The target is a tetratricopeptide repeat protein from Herbaspirillum, possibly just one domain of it, and the binder is a 119-residue nanobody, numbered sequentially along its chain.

Target sequence: MTPIHFGIRQFISSTFKTVTRVYRSRLQPKAQGINEPADIIEGKSVIDLSVTPLHGVENGEGMMENRTAEQWHNFALYLINQNDFENACQAFSCAISLAPSSHIYQNNYGQALDEIKKYEQALAAFDRSISLCPNYFHPWNNKAMTLVRMGRLSEAIRVYQKMADWDW

Starting nanobody: EVQLLESGGGLVQPGGSLRLSCAASGRTSSILSMAWFRQAPGKERELVSEINRDGSTHYADSVKGRFTISRDNSKNTLYLQMNSLKPEDTAVYYCNAVSLEDDDFVEYWGQGTLVTVSS

The two are predicted to dock like this:
Amino acid sequence: MTPIHFGIRQFISSTFKTVTRVYRSRLQPKAQGINEPADIIEGKSVIDLSVTPLHGVENGEGMMENRTAEQWHNFALYLINQNDFENACQAFSCAISLAPSSHIYQNNYGQALDEIKKYEQALAAFDRSISLCPNYFHPWNNKAMTLVRMGRLSEAIRVYQKMADWDW
Amino acid sequence: EVQLLESGGGLVQPGGSLRLSCAASGRTSSILSMAWFRQAPGKERELVSEINRDGSTHYADSVKGRFTISRDNSKNTLYLQMNSLKPEDTAVYYCNAVSLEDDDFVEYWGQGTLVTVSS
């Protein structure tokens, strides 16, 4: 990690602790378990694992032609677990085409895109997630982290400032 | 501490050019990035362009191909070359810097310089 990236991570960690403290004070403890400060410090993106793969994903014979949005999303999560981020992005795209109003799918799609360094597409997915559900914390944080990775520090700061001002 | 002073704004006709400057003074060695923002009347302040310490740049879609951000580190001066100006570029342009000071990020803003593109 370069000195510039280290300084950026310290800023994000400090601002994130403030935003996380406000966020946690307004929400129940189970919501706090979704996002860890240590992940931000280490520069990790956090995929929302509140939807886990179903057993049908591994036994998806006969279901491929008629997969539901949830089945596509679970298949994408399985592919994430196999470190197959390219195919996971395709599976997320299929889930989104069938359920375009899912803020969770958009967030997870954005995180998969970030993993394969398709940062502009990741930002678009996070913005869609925020538009669908502004009270959903993850895409705000993930957008800021992607902007940091792209070297767009002033924009990342504005995202965290909006998070700090948001009525959680 | 960092102080930012913008200059180079003015009145220009459509299709014209302007070069904005932002002189940074004070504790400039800790600056991580510098940027130009603009605010048109009745609009929210928006990013125009940003340049990082490593020289990497980013441009808003509305200005790509027309505006060029650059920095002269020996003079601690940020520039914005604005070509092919349009009436929609009319705004107050603000210089912004982000620095690392005593393990805290600190954001600095200039006072702004007005650019008017006559229709």

The site is mostly helical. On the target, one stretch supplies F16, K17, V19, T20, Y23 and R24, and another runs from M150 through the loop residues G151 and R152 to L153, S154, E155, I157 and R158, with E120 nearby. All structures and binding effects described here were computed, and none was measured.

Each variant was built on the best design so far, the incumbent, and compared with it. The starting nanobody had no reliably modelled position on the target.

## E50D

E50D, in CDR2, scored below the starting design. The change kept the negative charge on a side chain one carbon shorter. Neither design docked convincingly, so there were no trustworthy contacts to explain the difference.

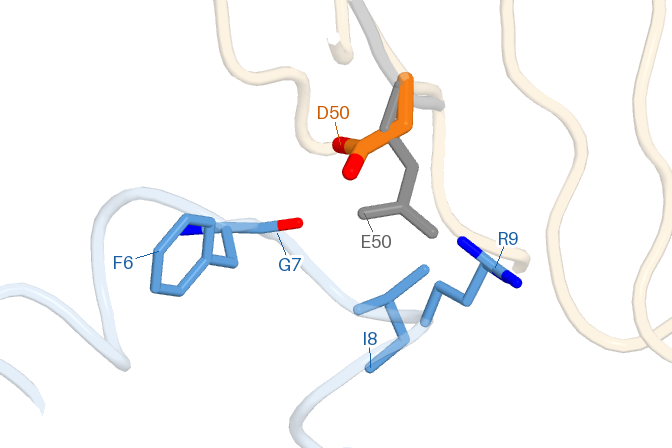
E50D near target F6, G7, I8 and R9, with the old binder overlaid on the new pose, the old side chain in gray, the new one in orange and target residues in blue. Here and below, any dashes link polar atoms that lie close in one sampled model; the discussion ignores those that don't recur across predictions.

## L32K/D103N/F105S

L32K/D103N/F105S was predicted to weaken binding. It put a positive charge in CDR1, neutralized an acid in CDR3 and traded an aromatic ring there for a small hydroxyl group. The pose remained uncertain, and the three effects could not be separated.

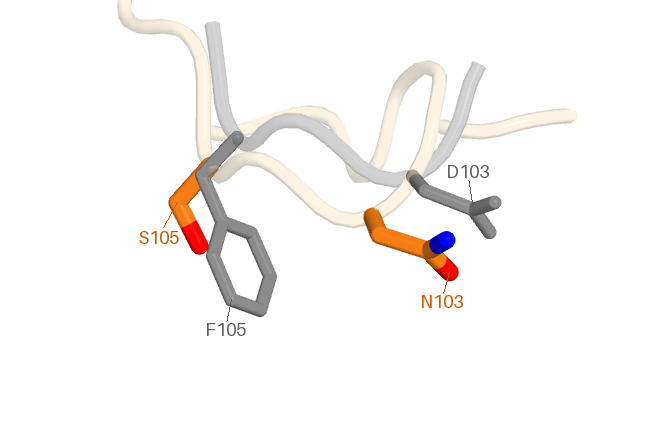
F105S and D103N, with the old binder overlaid on the new pose and no target residue near enough to draw.

## H58N

H58N gave a predicted loss. A smaller amide replaced the imidazole in CDR2, but with no dependable placement before or after, the cause stayed unclear.

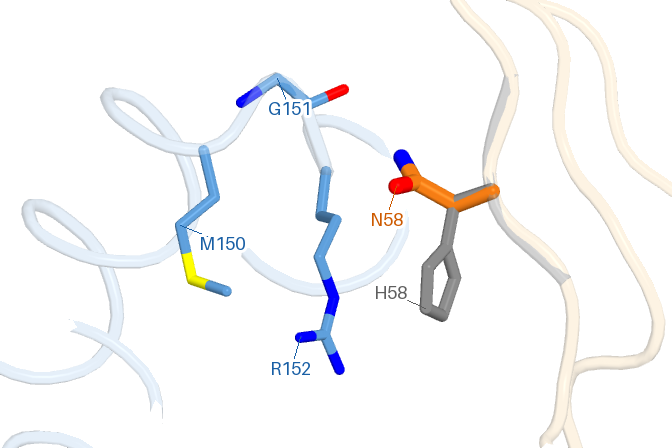
H58N near target M150, G151 and R152, with the old binder overlaid on the new pose.

## F105T

With F105T, predicted affinity decreased. This CDR3 change exchanged a broad hydrophobic ring for a short, polar, branched side chain. Losing nonpolar surface may have mattered, though the model offered no settled interface to confirm it.

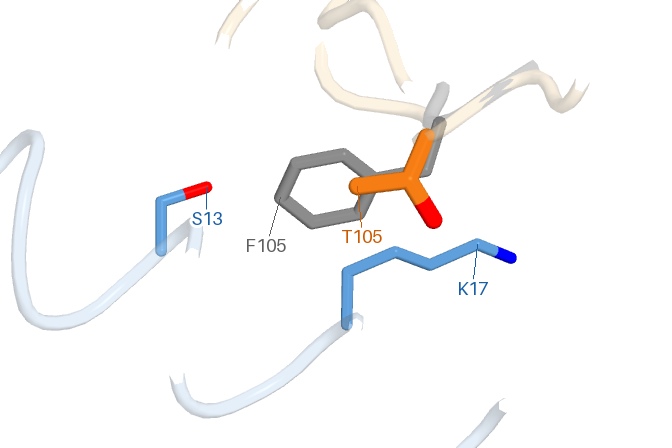
F105T near target S13 and K17, with the old binder overlaid on the new pose.

## E50Y

E50Y made a poorer predicted binder. Tyrosine removed the CDR2 charge and added bulk, and the nanobody still lacked a convincing position on the target.

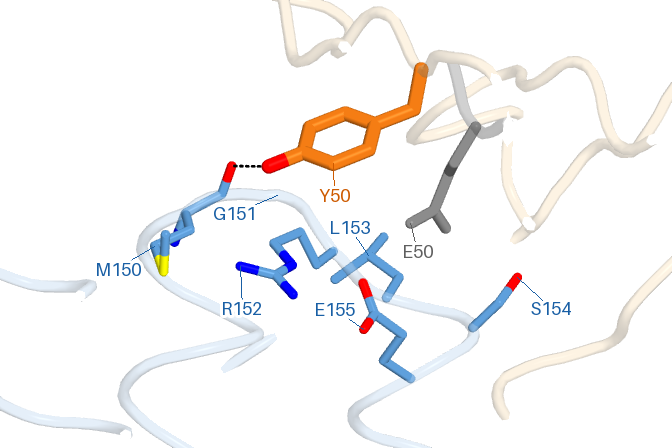
E50Y beside target M150, G151, R152, L153, S154 and E155.

## A35L/E50P/N52P

A35L/E50P/N52P scored below the incumbent. It enlarged a CDR1 side chain and put two prolines into CDR2. Proline restricts the backbone and cannot donate a backbone hydrogen bond, so the pair may have distorted CDR2, but the unresolved pose singled out no change.

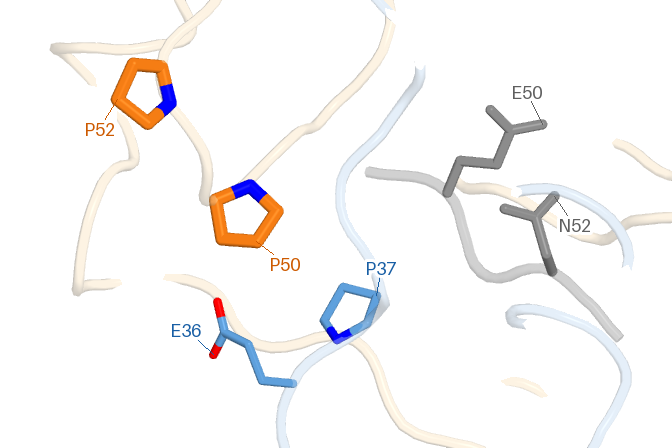
E50P and N52P near target E36 and P37, with the old binder overlaid on the new pose.

## F105Y

F105Y left predicted affinity about the same. Keeping the CDR3 ring and adding a hydroxyl did not settle the docking, and the starting design remained the incumbent.

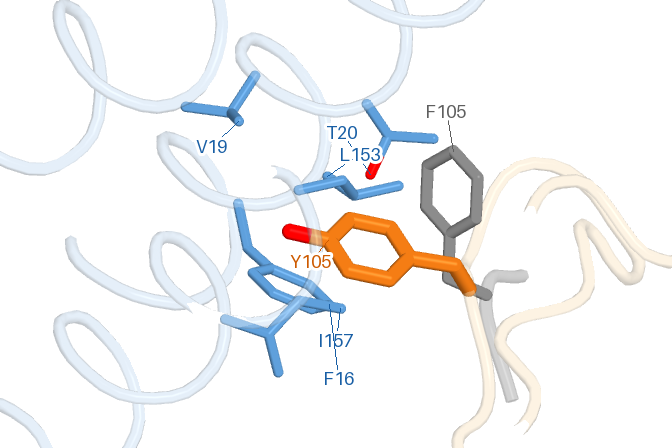
F105Y near target F16, V19, T20, L153 and I157, with the old binder overlaid on the new pose.

## L100D

L100D was predicted to strengthen binding, and the variant became the incumbent. With leucine at this CDR3 position there had been no reliable pose; with aspartate there was one, in which D100 formed a salt bridge with target R24. A charge pair is more selective about its partner than a hydrophobic contact, which plausibly helped fix the nanobody in one orientation.

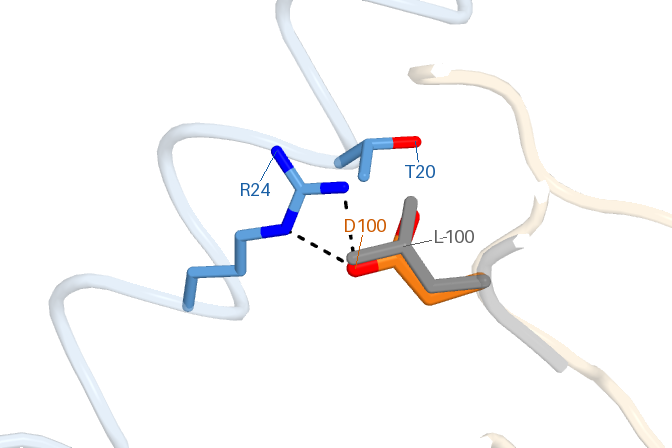
L100D near target T20 and R24, with the old binder overlaid on the new pose.

## E50H/V98N/F105Y

E50H/V98N/F105Y produced a large predicted loss. In the incumbent, CDR2's E50 had lain against target L153 and S154, hydrogen bonding to both backbones and to the serine side chain. In CDR3, V98 had rested on target L153 and I157, while F105 covered those two along with F16, T20 and Y23.

The variant no longer docked reliably. Removing the acid could have broken the hydrogen bonds, and the other two changes brought polar groups to a largely hydrophobic patch. Any of them might have contributed; F105Y had been neutral alone, but in a design without a defined interface.

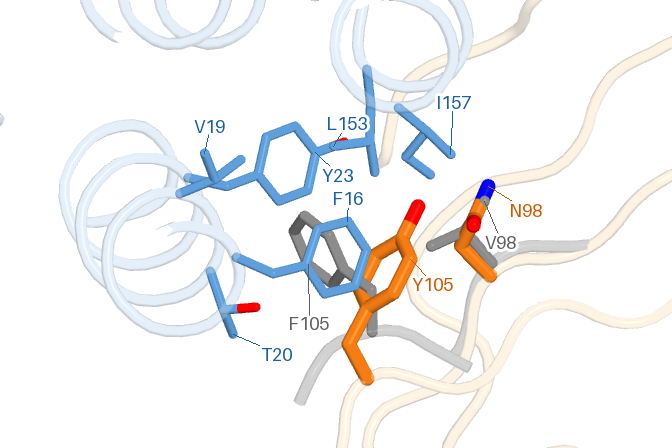
F105Y and V98N near target F16, V19, T20, Y23, L153 and I157, with the variant overlaid on the earlier design's pose.

## D104E

Predicted affinity increased with D104E, which was carried forward. In CDR3, D104 had leaned on target F16, whereas the longer glutamate only grazed K17, without a salt bridge. Elsewhere, binder S56 gained a hydrogen bond to target R26. The benefit may have come from a small adjustment of the whole interface, since the local contacts hardly accounted for it.

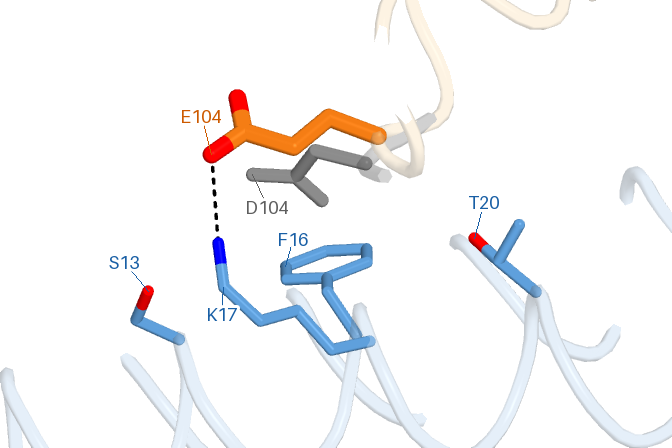
D104E beside target S13, F16, K17 and T20.

## R53T

R53T scored level with the incumbent and was not kept. The CDR2 arginine had merely brushed target Y23, and threonine made no persistent contact. Shedding so much length and a charge at no apparent cost suggested a peripheral position.

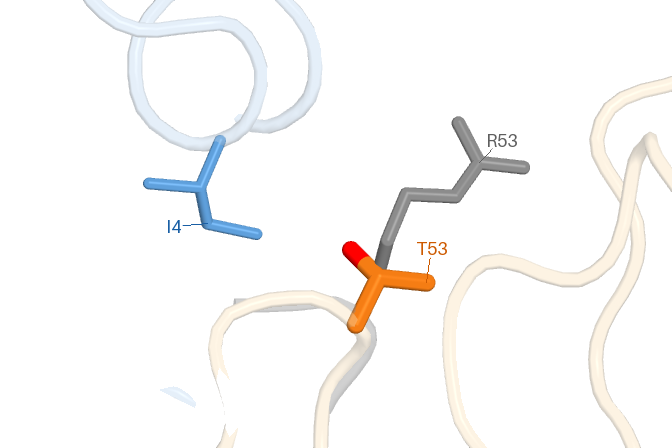
R53T near target I4, with the old binder overlaid on the new pose.

## D54G

D54G brought neither a predicted gain nor a loss, so the incumbent stayed. D54, in CDR2, had been in marginal contact with target R26 and L27; glycine held no lasting contact, and the pose shifted. Binder N52 lost its hydrogen bonds to target Y23 and the G151 backbone, and S56 lost its bond to R26. Meanwhile binder N96 gained a hydrogen bond to target S154, and binder E50 came close to the similarly charged target E155. The contacts did not explain why these shifts balanced.

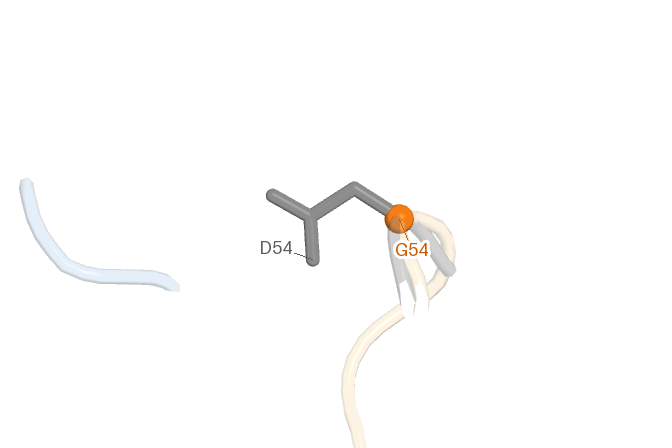
D54G, with the old binder overlaid on the new pose and no target residue near enough to draw.

## F105L

F105L was a better predicted binder and took over as the incumbent. The CDR3 phenylalanine had spread across target V19, T20, Y23, L153 and I157, while leucine touched only V19. Less contact is no obvious route to a gain. Perhaps leucine fitted more easily while preserving the hydrophobic character that threonine and serine had given up.

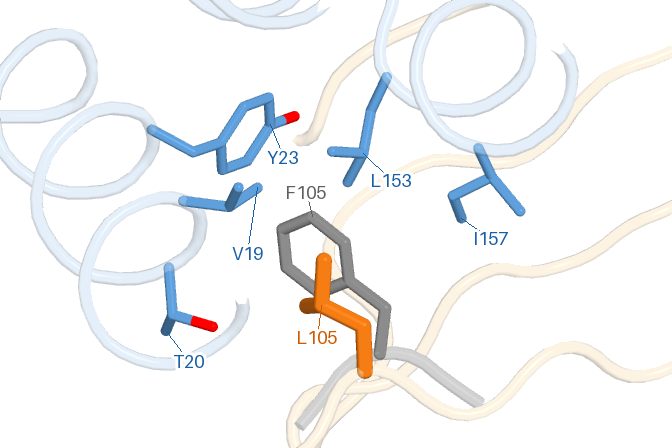
F105L beside target V19, T20, Y23, L153 and I157.

## V98W

V98W sharply decreased predicted affinity. Valine had nestled against target L153 and I157, and with tryptophan at this CDR3 position the model lost its defined pose. The indole was probably too large for the space. Together with the earlier variant containing V98N, this suggested a need for a side chain both compact and nonpolar.

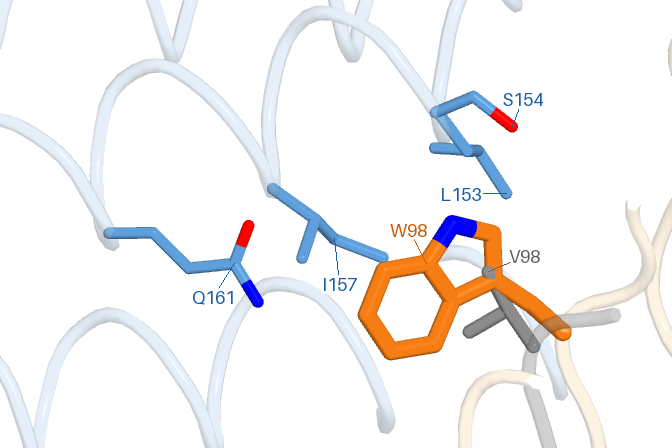
V98W beside target L153, S154, I157 and Q161.

## L32V/E50D/D54E

L32V/E50D/D54E scored above the incumbent and replaced it. In CDR1, valine kept leucine's packing on target Y23 and L153 but lost a backbone hydrogen bond to Y23. In CDR2, D50 gave up the glutamate's packing on target S154 and its hydrogen bonds to L153 and S154, while staying against R152 and near the like charge of E155. D54 had rested on target L27, whereas E54 had no consistent partner.

The new contacts lay elsewhere. Binder N52 let go of target Y23 and switched its hydrogen bond from the G151 backbone to that of M150. The backbone of binder E101 gained a hydrogen bond to target R24, and E104 settled against target T20. Two shorter side chains may have let the nanobody seat differently, but no single change could be credited. E50D alone had scored below the starting design, so its effect may depend on context.

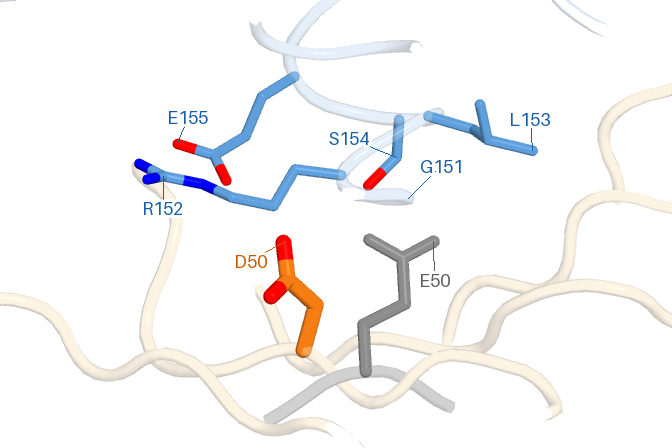
E50D beside target G151, R152, L153, S154 and E155.

## H58Y

H58Y was predicted to weaken binding greatly. The CDR2 histidine had both packed against target R152 and hydrogen bonded to it, and with tyrosine no reliable pose survived. The longer side chain probably could not reproduce that geometry. Since the smaller asparagine had also scored below histidine, albeit in the starting design, the imidazole's particular shape and bonding may matter.

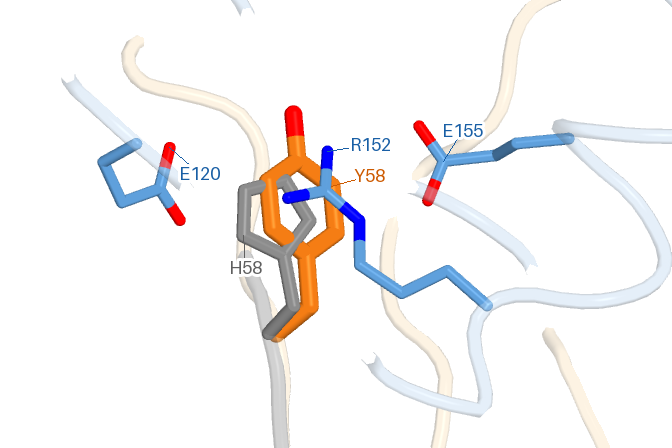
H58Y near target E120, R152 and E155, with the variant overlaid on the earlier design's pose.

## What this target wants

The best design overall carried L32V/E50D/D54E/L100D/D104E/F105L. It scored far above the start and had a confidently modelled interface.

Final nanobody: EVQLLESGGGLVQPGGSLRLSCAASGRTSSIVSMAWFRQAPGKERELVSDINREGSTHYADSVKGRFTISRDNSKNTLYLQMNSLKPEDTAVYYCNAVSDEDDELVEYWGQGTLVTVSS

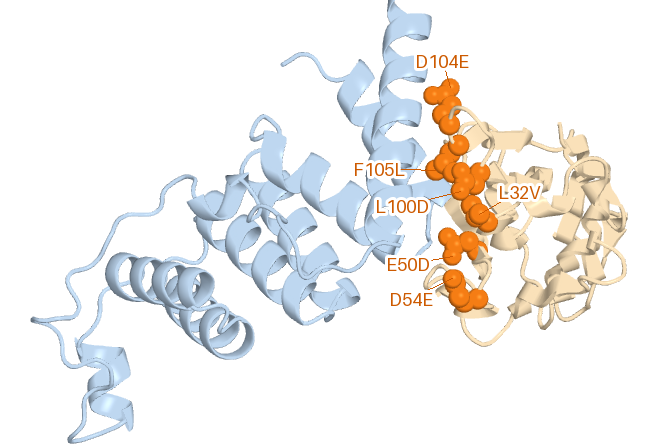
The whole final complex, with the target in pale blue, the binder in pale orange and side chains that differ from the start as orange spheres.

The predictions favored a hydrophobic center of modestly sized side chains. Binder V32 packed on target Y23 and L153, S33 on L153, and V98 on L153 and S154. Binder L105 ended up against target V19, T20 and Y23, with a backbone hydrogen bond to T20. Framework residues extended the surface, F37 against target S154 and R158, and L47 against E155.

Around that center, the models favored partners for the target's arginines. An acid at binder position 100, paired with R24, had the clearest support, and histidine at 58 suited R152. Binder E107 bridged to R158 and packed on F16 and I157, though it was never varied. Glutamate was preferred to aspartate at 104, and N52 supplied a hydrogen bond to the target backbone. Position 50 stayed acidic despite nearby target E155, while 53 and 54 appeared tolerant.

The predictions argued against bulk at binder position 98, tyrosine or asparagine at 58, and small polar residues at 105. Less certainly, because they came alongside other changes, they also disfavored asparagine at 98 and prolines in CDR2.